Engineer: The target is electron transfer flavoprotein alpha subunit C-terminal domain-containing protein: MVERRDKAGDEVNLEEAEMLICVGRGVQNKEDLAMIEELAELLTAEIGCTKTPASDWEWFSEERMVGLSGKKCKPSLYVSIGISGQIQHTVGVLDSKIIVTINTDENALMFNITDYGIVGDYAAVVPKLNEKLKSL

The starting antibody Fv, with each chain numbered sequentially, is: VH: QVQLQQPGAELVKPGASVKLSCKASGYTFTVYTMHWVKQRPGRGLEWIGRINPLFGLTAYNEKFKSKATLTVDKPSSTAYMALSSLTSADSAVYYCARIRYSLFDASTYWGQGTTLTVSS VL: QAVVTQESALTTSPGETVTLTCRSSTGAVTTSNYANWVQEKPDHLFTGLIGGTSNRVPGVPARFSGSLIGDKAALTITGGQTEDEAIYFCALIGANYAVFGGGTKLTVL

Backbone model:
């Protein structure tokens, strides 16, 4: 019965994260991770990714990969950035309480499971979101 | 100039509680997570936990979860750590630190630490 | 639980290059561990040196550099100076954790 909420403060544990931001192949400029890291700091979120940033680009270790062959997460808030929403990823976040998606493609499959969608360029959206959060 | 100001010392008796302070200045307090770290001679640095001042969200090292409680007072830009049921094992220097979880922002700032002595 | 291991002590001389290492018991250290390096000098004076594996804190001398070497994070001091005598801690960082190493005492003779 006891579920481990233990976020044991000694290693990353995406499966127990309350706040999660994931980055997909739509984020093709590594320097843009800086604005996403700022959002993560403001939300106290762990950062994960889809397969491409982990396996192909090696921006992240595979312990941060979320999806069918990666971590299965059920955060209270999940923010998807530049993720198409293929089943290989979405099976890892279907149990999230609130799913927010930022994607340029209004037809991205990710919007089908999204509670709050923003169709737009993350490089314009994320900085504005960060400024709004800083002003709270 | 970012500064984290901590009292230099606290002397308390076993079984009591104490509330340690860390006053931040030189930056917008609510934007950055505040961390707390314990140092004992020969035992290195132990991470206690962190608090997000904007929303009050906390995370703790499991070892300290029943020992420490982190809070903030936004108007005074002050972070607090309460330690309960003190024993001699709690005697240590305690730091607040602003540490970045970032590939690109290397900034890190430390308080000078509060030496806590638990003595009967 | 994770254990972060550093050399307990190293000795170098002015002008020499020395490398300090930081290993995790849970696996290889990667950029996803956001390794940080912090210098401690007498009277509990902590100064951040490196964050995010390789990014130097503004104002830190260029002789300090961070990298990954094999499975470890590394702090390299190129052309060490007498004022570099200190204790150096590494930390592996995430949004909800930090794990510090035991520290390396660097002596500069």
């Amino acid at each position: 019965m006891v579920e481990r909420r233990d976020k044991a403060g000694d290693e990353v544990n995406l499966e127990e994260a309350e706040m999660l931001i994931c980055v997909g192949r739509g984020v093709q400029n590594k320097e843009d991770l800086a604005m996403i890291e700022e959002l993560a700091e403001l939300l106290t979120a762990e950062i994960g990714c889809t397969k491409t940033p982990a396996s192909d680009w090696e921006w992240f270790s595979e312990e941060r990969m979320v999806g069918l062959s990666g971590k299965k997460c059920k955060p209270s808030l999940y923010v998807s950035i530049g993720i198409s929403g293929q089943i290989q990823h979405t099976v890892g976040v279907l149990d999230s309480k609130i799913i927010v998606t930022i994607n340029t493609d209004e037809n991205a499959l990710m919007f089908n499971i999204t509670d709050y969608g923003i169709v737009g360029d993350y490089a314009a959206v994320v900085p504005k979101l960060n400024e709004k959060l800083k002003s709270l | 100039q970012v500064q984290l100001q901590q009292p230099g010392a606290e002397l308390v008796k076993p079984g009591a509680s104490v509330k340690l302070s860390c006053k931040a200045s030189g930056y917008t307090f609510t934007v950055y997570t505040m961390h707390w770290v314990k140092q004992r001679p020969g035992r290195g640095l132990e991470w206690i936990g962190r608090i997000n001042p904007l929303f009050g969200l906390t995370a703790y090292n499991e070892k300290f979860k029943s020992k420490a409680t982190l809070t903030v007072d936004k108007p005074s830009s002050t972070a607090y750590m309460a330690l309960s049921s003190l024993t001699s094992a709690d005697s240590a220097v305690y730091y607040c630190a602003r540490i970045r979880y970032s590939l690109f922002d290397a900034s890190t700032y430390w308080g000078q630490g509060t030496t806590l002595t638990v003595s009967s | 639980q994770a254990v972060v291991t550093q050399e307990s002590a190293l000795t170098t001389s002015p002008g020499e290059t020395v490398t300090l290492t930081c290993r995790s018991s849970t696996g290889a250290v990667t950029t996803s561990n956001y390794a940080n390096w912090v210098q401690e000098k007498p009277d509990h004076l902590f100064t951040g040196l490196i964050g995010g594996t390789s990014n130097r804190v503004p104002g830190v001398p260029a002789r300090f550099s961070g990298s990954l070497i094999g499975d470890k994070a590394a702090l390299t001091i190129t052309g060490g100076q007498t004022e570099d005598e200190a204790i150096y801690f590494c930390a592996l960082i995430g949004a909800n954790y930090a794990v510090f190493g035991g520290g390396t005492k660097l002596t500069v003779l």

Analyst: All structures and binding effects here are computed estimates, plausible but unmeasured.

Engineer: What does light-chain T31I do? The threonine only grazes target W59.

Analyst: The variant ranks about level with the start, which remains the running best. Isoleucine rests against W59, but the pose shifts and light-chain Y97 and V99 leave target D10, perhaps cancelling the gain.

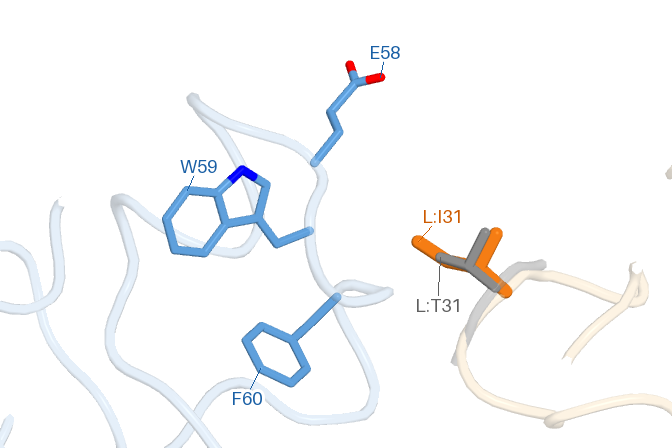
Light-chain T31I near target E58, W59 and F60, with the old side chain gray, the new one orange and target residues blue. Each close-up shows one of several predicted models, with close polar atoms joined by dashes; the text follows the consensus of the predictions, so the two can differ.

Engineer: Light-chain V99 lies against target D10. What about V99H?

Analyst: Predicted affinity increases, making this the running best. In a shifted pose, histidine hydrogen-bonds to target E11, which light-chain S24 and L92 now also reach. A polar donor probably suits this acidic loop better than valine does.

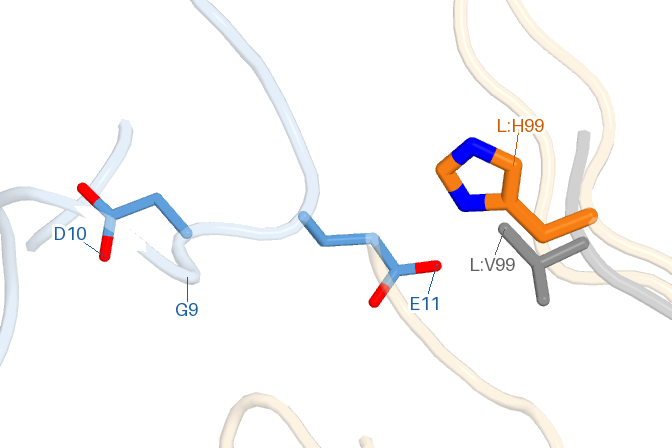
Light-chain V99H beside target G9, D10 and E11.

Engineer: Next come heavy-chain Y32H, R100N and S102N. The tyrosine brushes target E41, the arginine forms a salt bridge with it, and the serine hydrogen-bonds to target E37.

Analyst: This ranks far lower than the running best. Heavy-chain H32 and N100 hardly reach E41, and N102 touches E37 without the hydrogen bond. Leaving those glutamates poorly paired is the likely cost, though no change is isolated.

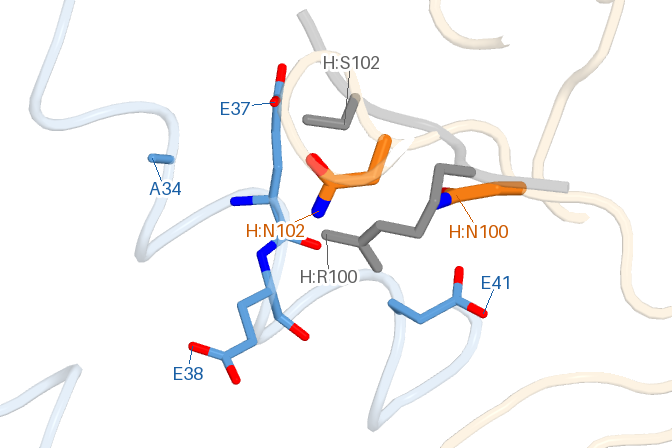
Heavy-chain S102N and R100N with target A34, E37, E38 and E41.

Engineer: And light-chain N96S, where the backbone hydrogen-bonds to target E46?

Analyst: Predicted affinity is essentially unchanged, so asparagine stays. Serine makes the same backbone bond, which presumably depends little on the side chain.

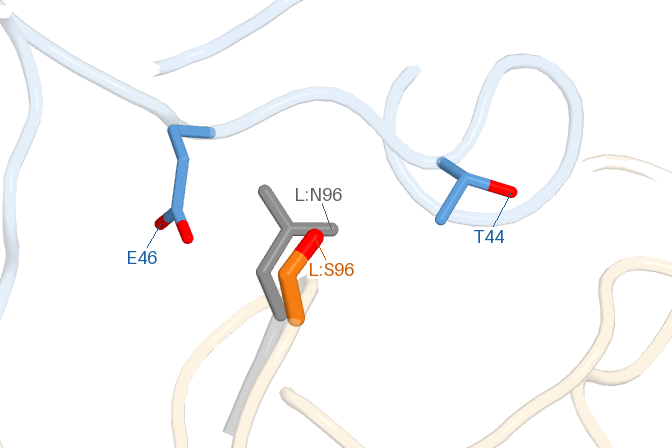
Light-chain N96S near target T44 and E46.

Engineer: Heavy-chain F55 sits against target L136. How does F55Q fare?

Analyst: It is a much poorer predicted binder. Glutamine gives up that contact and only skims target L42 and L43. A polar amide seems a poor substitute for an aromatic ring among these leucines.

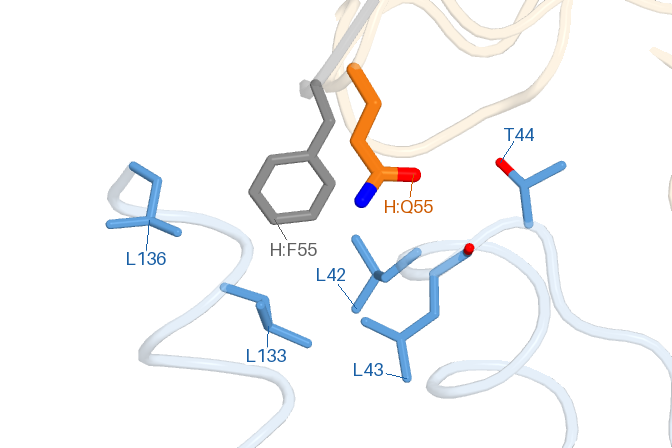
Heavy-chain F55Q among target L42, L43, L133 and L136.

Engineer: Suppose heavy-chain R50Q and F55W come with light-chain Y34N. The arginine touches target T44, the phenylalanine touches L136, and the tyrosine lightly meets target E37, I47, F60 and R64.

Analyst: That variant ranks lower. Tryptophan covers target L133 and L136 and hydrogen-bonds to the L42 backbone, but glutamine scarcely reaches T44 and asparagine has no lasting contact. Those losses may outweigh a workable tryptophan, although the effects cannot be separated.

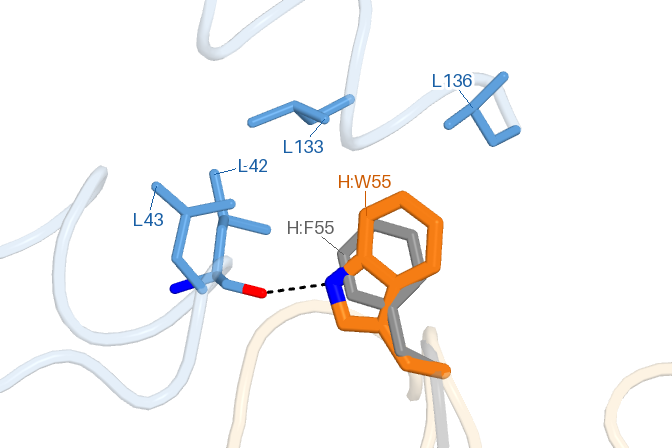
Heavy-chain F55W among target L42, L43, L133 and L136.

Engineer: What about heavy-chain L57N and Y101R with light-chain T31N? The leucine grazes target M19, L43 and T44, and the threonine grazes W59. The tyrosine lies against target I47, hydrogen-bonding to its backbone and to E46 and R64.

Analyst: This is a better predicted binder, and all three changes join the running best. The pose shifts: heavy-chain N57 hydrogen-bonds to target T44, heavy-chain R101 bonds to the target's A45 backbone, and light-chain N31 has no stable partner. Added positive charge may suit this acidic surface, but the contacts don't clearly explain the gain.

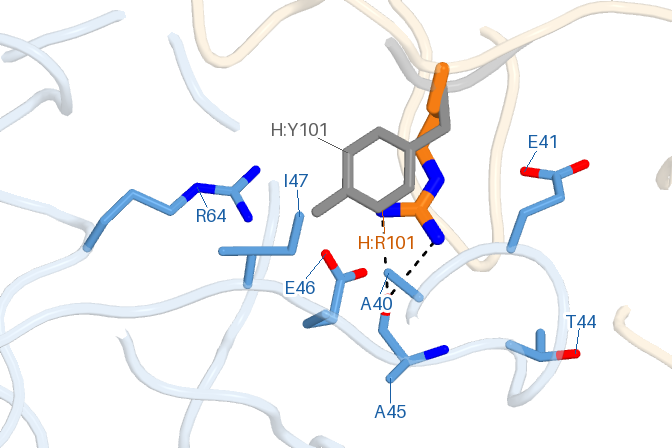
Heavy-chain Y101R with target E41, A45, E46, I47 and R64.

Engineer: Heavy-chain F104 nestles against target K30, E31, L33, A34 and E37. What happens with F104E?

Analyst: Predicted affinity decreases sharply. Glutamate retains only a faint contact with A34, the pose moves, and heavy-chain T33 loses its bonds to target E41. The change probably both strips nonpolar cover from the helix and brings negative charge near its glutamates.

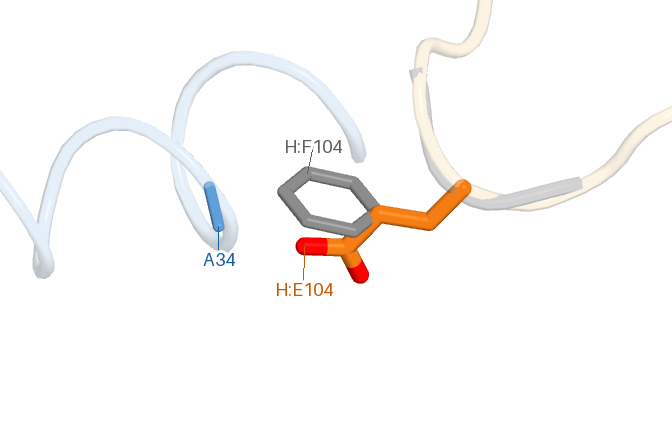
Heavy-chain F104E near target A34, with the old binder laid onto the new pose.

Engineer: Heavy-chain T33 hydrogen-bonds to target E41 through both backbone and side chain. How about T33K?

Analyst: It ranks far lower. Lysine forms a salt bridge with E41 and touches target T44, but the original bonds go, and heavy-chain R101 ends up near the like-charged target R64. A long side chain apparently disturbs a close fit, even with a complementary charge.

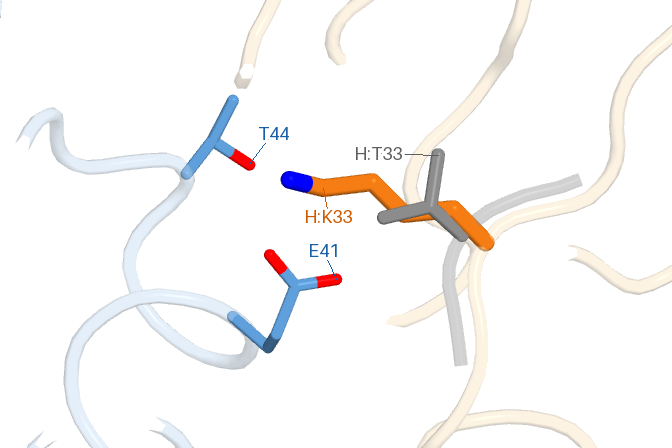
Heavy-chain T33K beside target E41 and T44.

Engineer: Light-chain N33 is just within reach of target D10 and E11. What does N33R do?

Analyst: The variant ranks higher and becomes the running best. Arginine lies against target E11 and E63 and forms salt bridges with both, so its length and charge likely let it link separate acidic patches. Meanwhile, the side-chain bond of heavy-chain T33 moves from target E41 to T44.

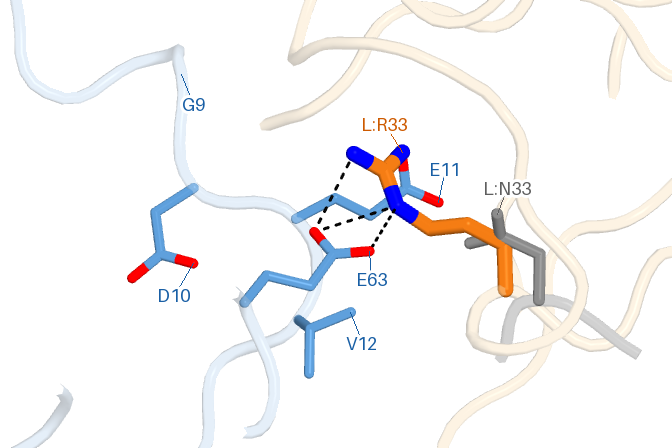
Light-chain N33R with target D10, E11 and E63.

Engineer: Now take light-chain Y34S, L92H and H99R. The tyrosine skims target E37, I47 and R64. The leucine and histidine both touch target E11, the histidine with a hydrogen bond.

Analyst: A large decrease in predicted affinity follows. The pose shifts, and none of the new side chains holds a steady contact. Even arginine fails to engage E11, suggesting that placement matters as well as charge.

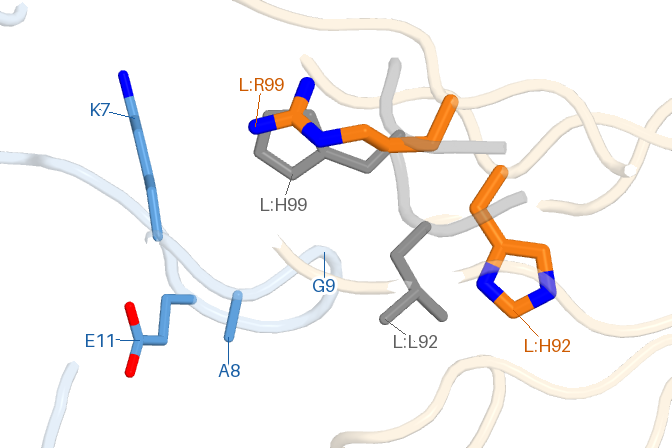
Light-chain H99R and L92H near target K7, A8, G9 and E11.

Engineer: Light-chain T26 touches target G9 and hydrogen-bonds to E11. And T26R?

Analyst: The ranking hardly moves, so threonine stays. Arginine forms a salt bridge with target D6 and lies along G9, D10 and E11, but gives up the hydrogen bond. That may be an even trade.

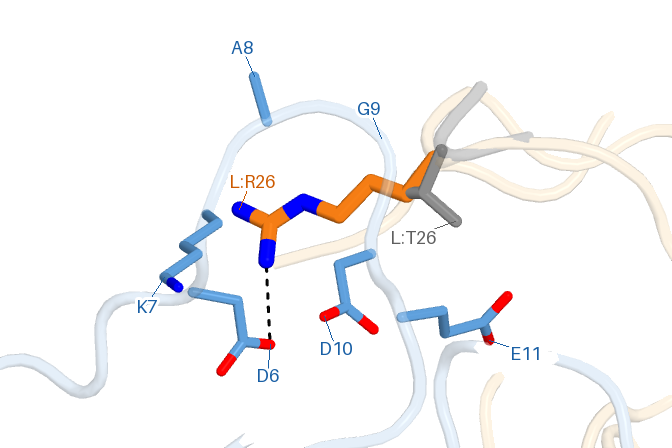
Light-chain T26R along target D6, G9, D10 and E11.

Engineer: How about heavy-chain T33A with light-chain S32G and A95S? On the target, the threonine bonds to E41 and T44, the serine bonds to S61 and R64, and the alanine rests on T44, A45 and E46, with a backbone bond to E46.

Analyst: Together they make a far poorer predicted binder. Light-chain S95 adds a hydrogen bond to E46, but heavy-chain A33 hardly meets the target and light-chain G32 keeps only its backbone bond to R64. Removing the two hydroxyl side chains probably costs more than the new one returns.

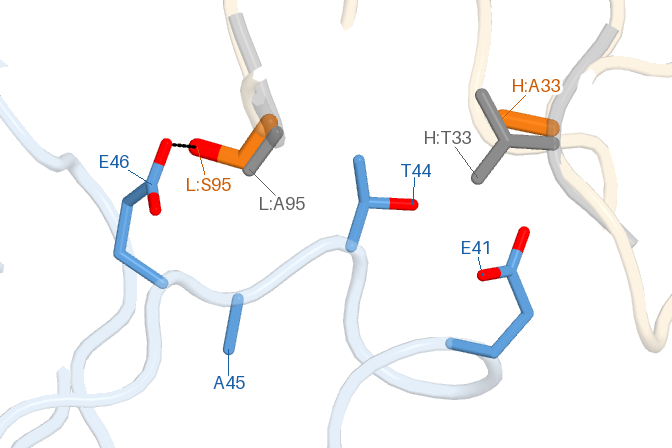
Light-chain A95S and heavy-chain T33A with target E41, T44, A45 and E46.

Engineer: Another variant combines heavy-chain V31E and T33A with light-chain R33N. The valine touches target L42 and K134, the threonine bonds to E41 and T44, and the arginine bridges E11 and E63.

Analyst: It ranks much lower. Glutamate gains a salt bridge to target K134, while alanine and asparagine make only glancing contacts. The reversal at light-chain 33 likely contributes, since arginine helps there as a single change.

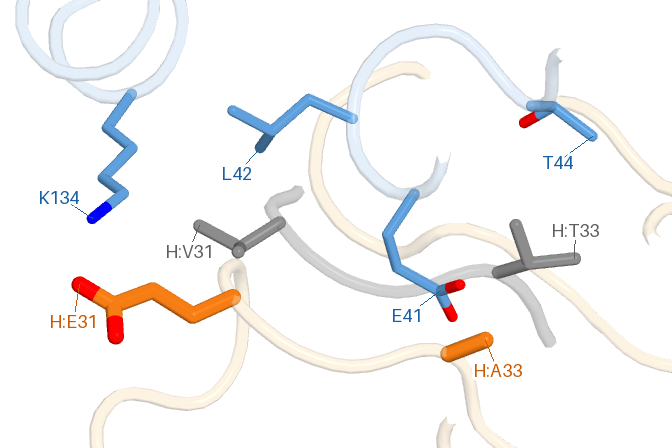
Heavy-chain V31E and T33A near target E41, L42, T44 and K134.

Engineer: What of heavy-chain L54F, N57K and R100K? The leucine rests on target L136, the asparagine now hydrogen-bonds to target E18, and the arginine pairs with target E41.

Analyst: Predicted affinity decreases greatly. Phenylalanine keeps the L136 contact, but neither lysine finds a steady partner. E41 may need the reach and broad bonding group of arginine, though the combination leaves that uncertain.

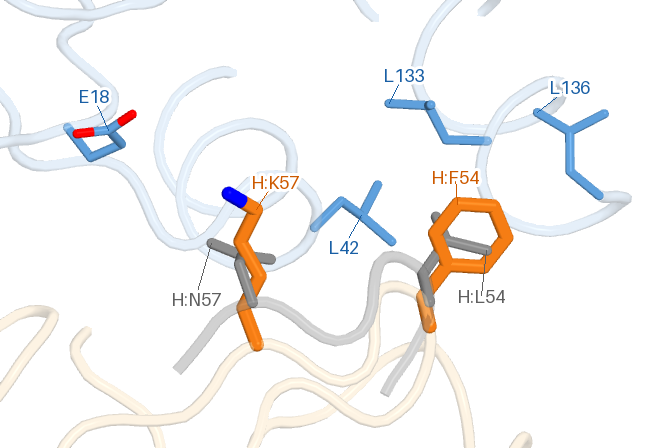
Heavy-chain L54F and N57K with target E18, L42, L133 and L136.

Engineer: And heavy-chain N57G alone, at the asparagine that bonds to target E18?

Analyst: It is a comparable predicted binder, and the running best stands. Glycine makes no lasting contact, while heavy-chain L54 picks up target L133. The E18 bond seems either dispensable or easily offset.

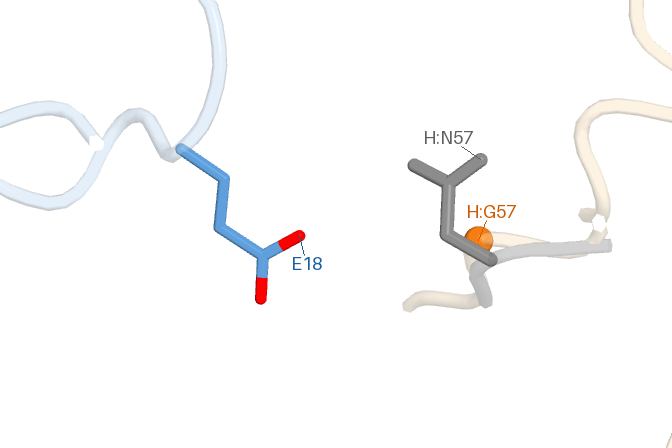
Heavy-chain N57G near target E18.

Engineer: Consider heavy-chain T33A and N57L with light-chain R33N. On the target, the threonine holds E41 and T44, the asparagine E18, and the arginine E11 and E63.

Analyst: This ranks far lower. Alanine keeps the backbone bond to E41 but loses T44, leucine only brushes target L43 and T44, and the arginine's salt bridges vanish. Since heavy-chain 57 tolerates glycine, the other two changes are the likelier causes.

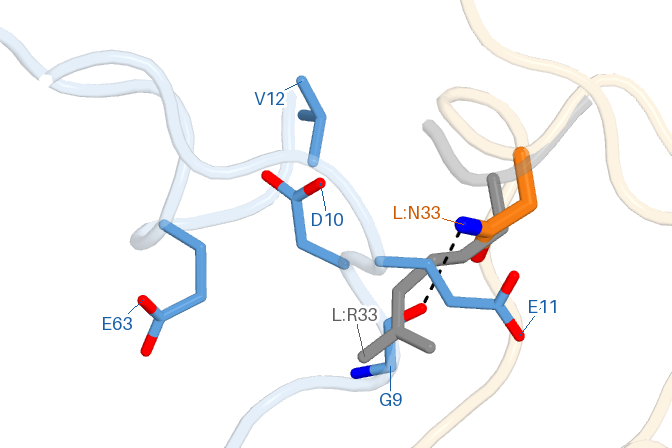
Light-chain R33N with target D10, E11 and E63.

Engineer: Which design is best overall?

Analyst: The one carrying heavy-chain L57N and Y101R with light-chain T31N, N33R and V99H. It ranks far higher than the start, and its interface is confidently predicted: VH: QVQLQQPGAELVKPGASVKLSCKASGYTFTVYTMHWVKQRPGRGLEWIGRINPLFGNTAYNEKFKSKATLTVDKPSSTAYMALSSLTSADSAVYYCARIRRSLFDASTYWGQGTTLTVSS VL: QAVVTQESALTTSPGETVTLTCRSSTGAVTNSRYANWVQEKPDHLFTGLIGGTSNRVPGVPARFSGSLIGDKAALTITGGQTEDEAIYFCALIGANYAHFGGGTKLTVL

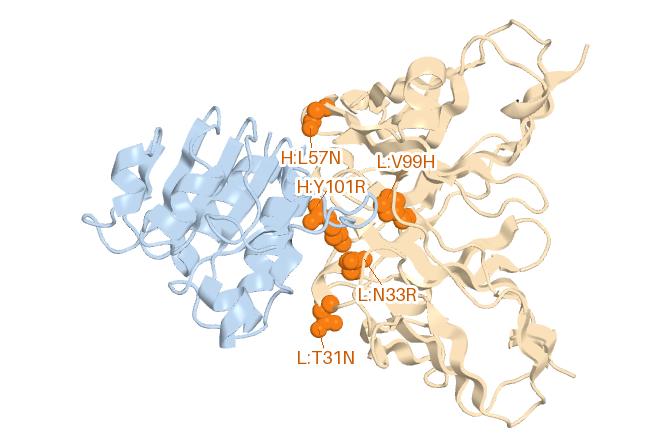
The final complex, with the target pale blue, the binder pale orange and side chains that differ from the start as orange spheres.

Engineer: So what does this target want from a binder?

Analyst: The predictions favor well-placed hydrogen-bond donors and positive charges facing its glutamates. The clearest cases are light-chain H99 at target E11 and light-chain R33 between target E11 and E63. They also favor a compact threonine at heavy-chain 33, against target E41 and T44. Heavy-chain R100 at target E41, S102 at target E37 and R101 at target A45 have support only from combined changes.

Aromatic rings are favored at heavy-chain 104, on the target helix around L33 and A34, and at heavy-chain 55, among the target's leucines. The predictions argue against making those rings polar or acidic, and against trading a fitted hydrogen-bond network for charge alone, since a new salt bridge does not reliably raise predicted affinity.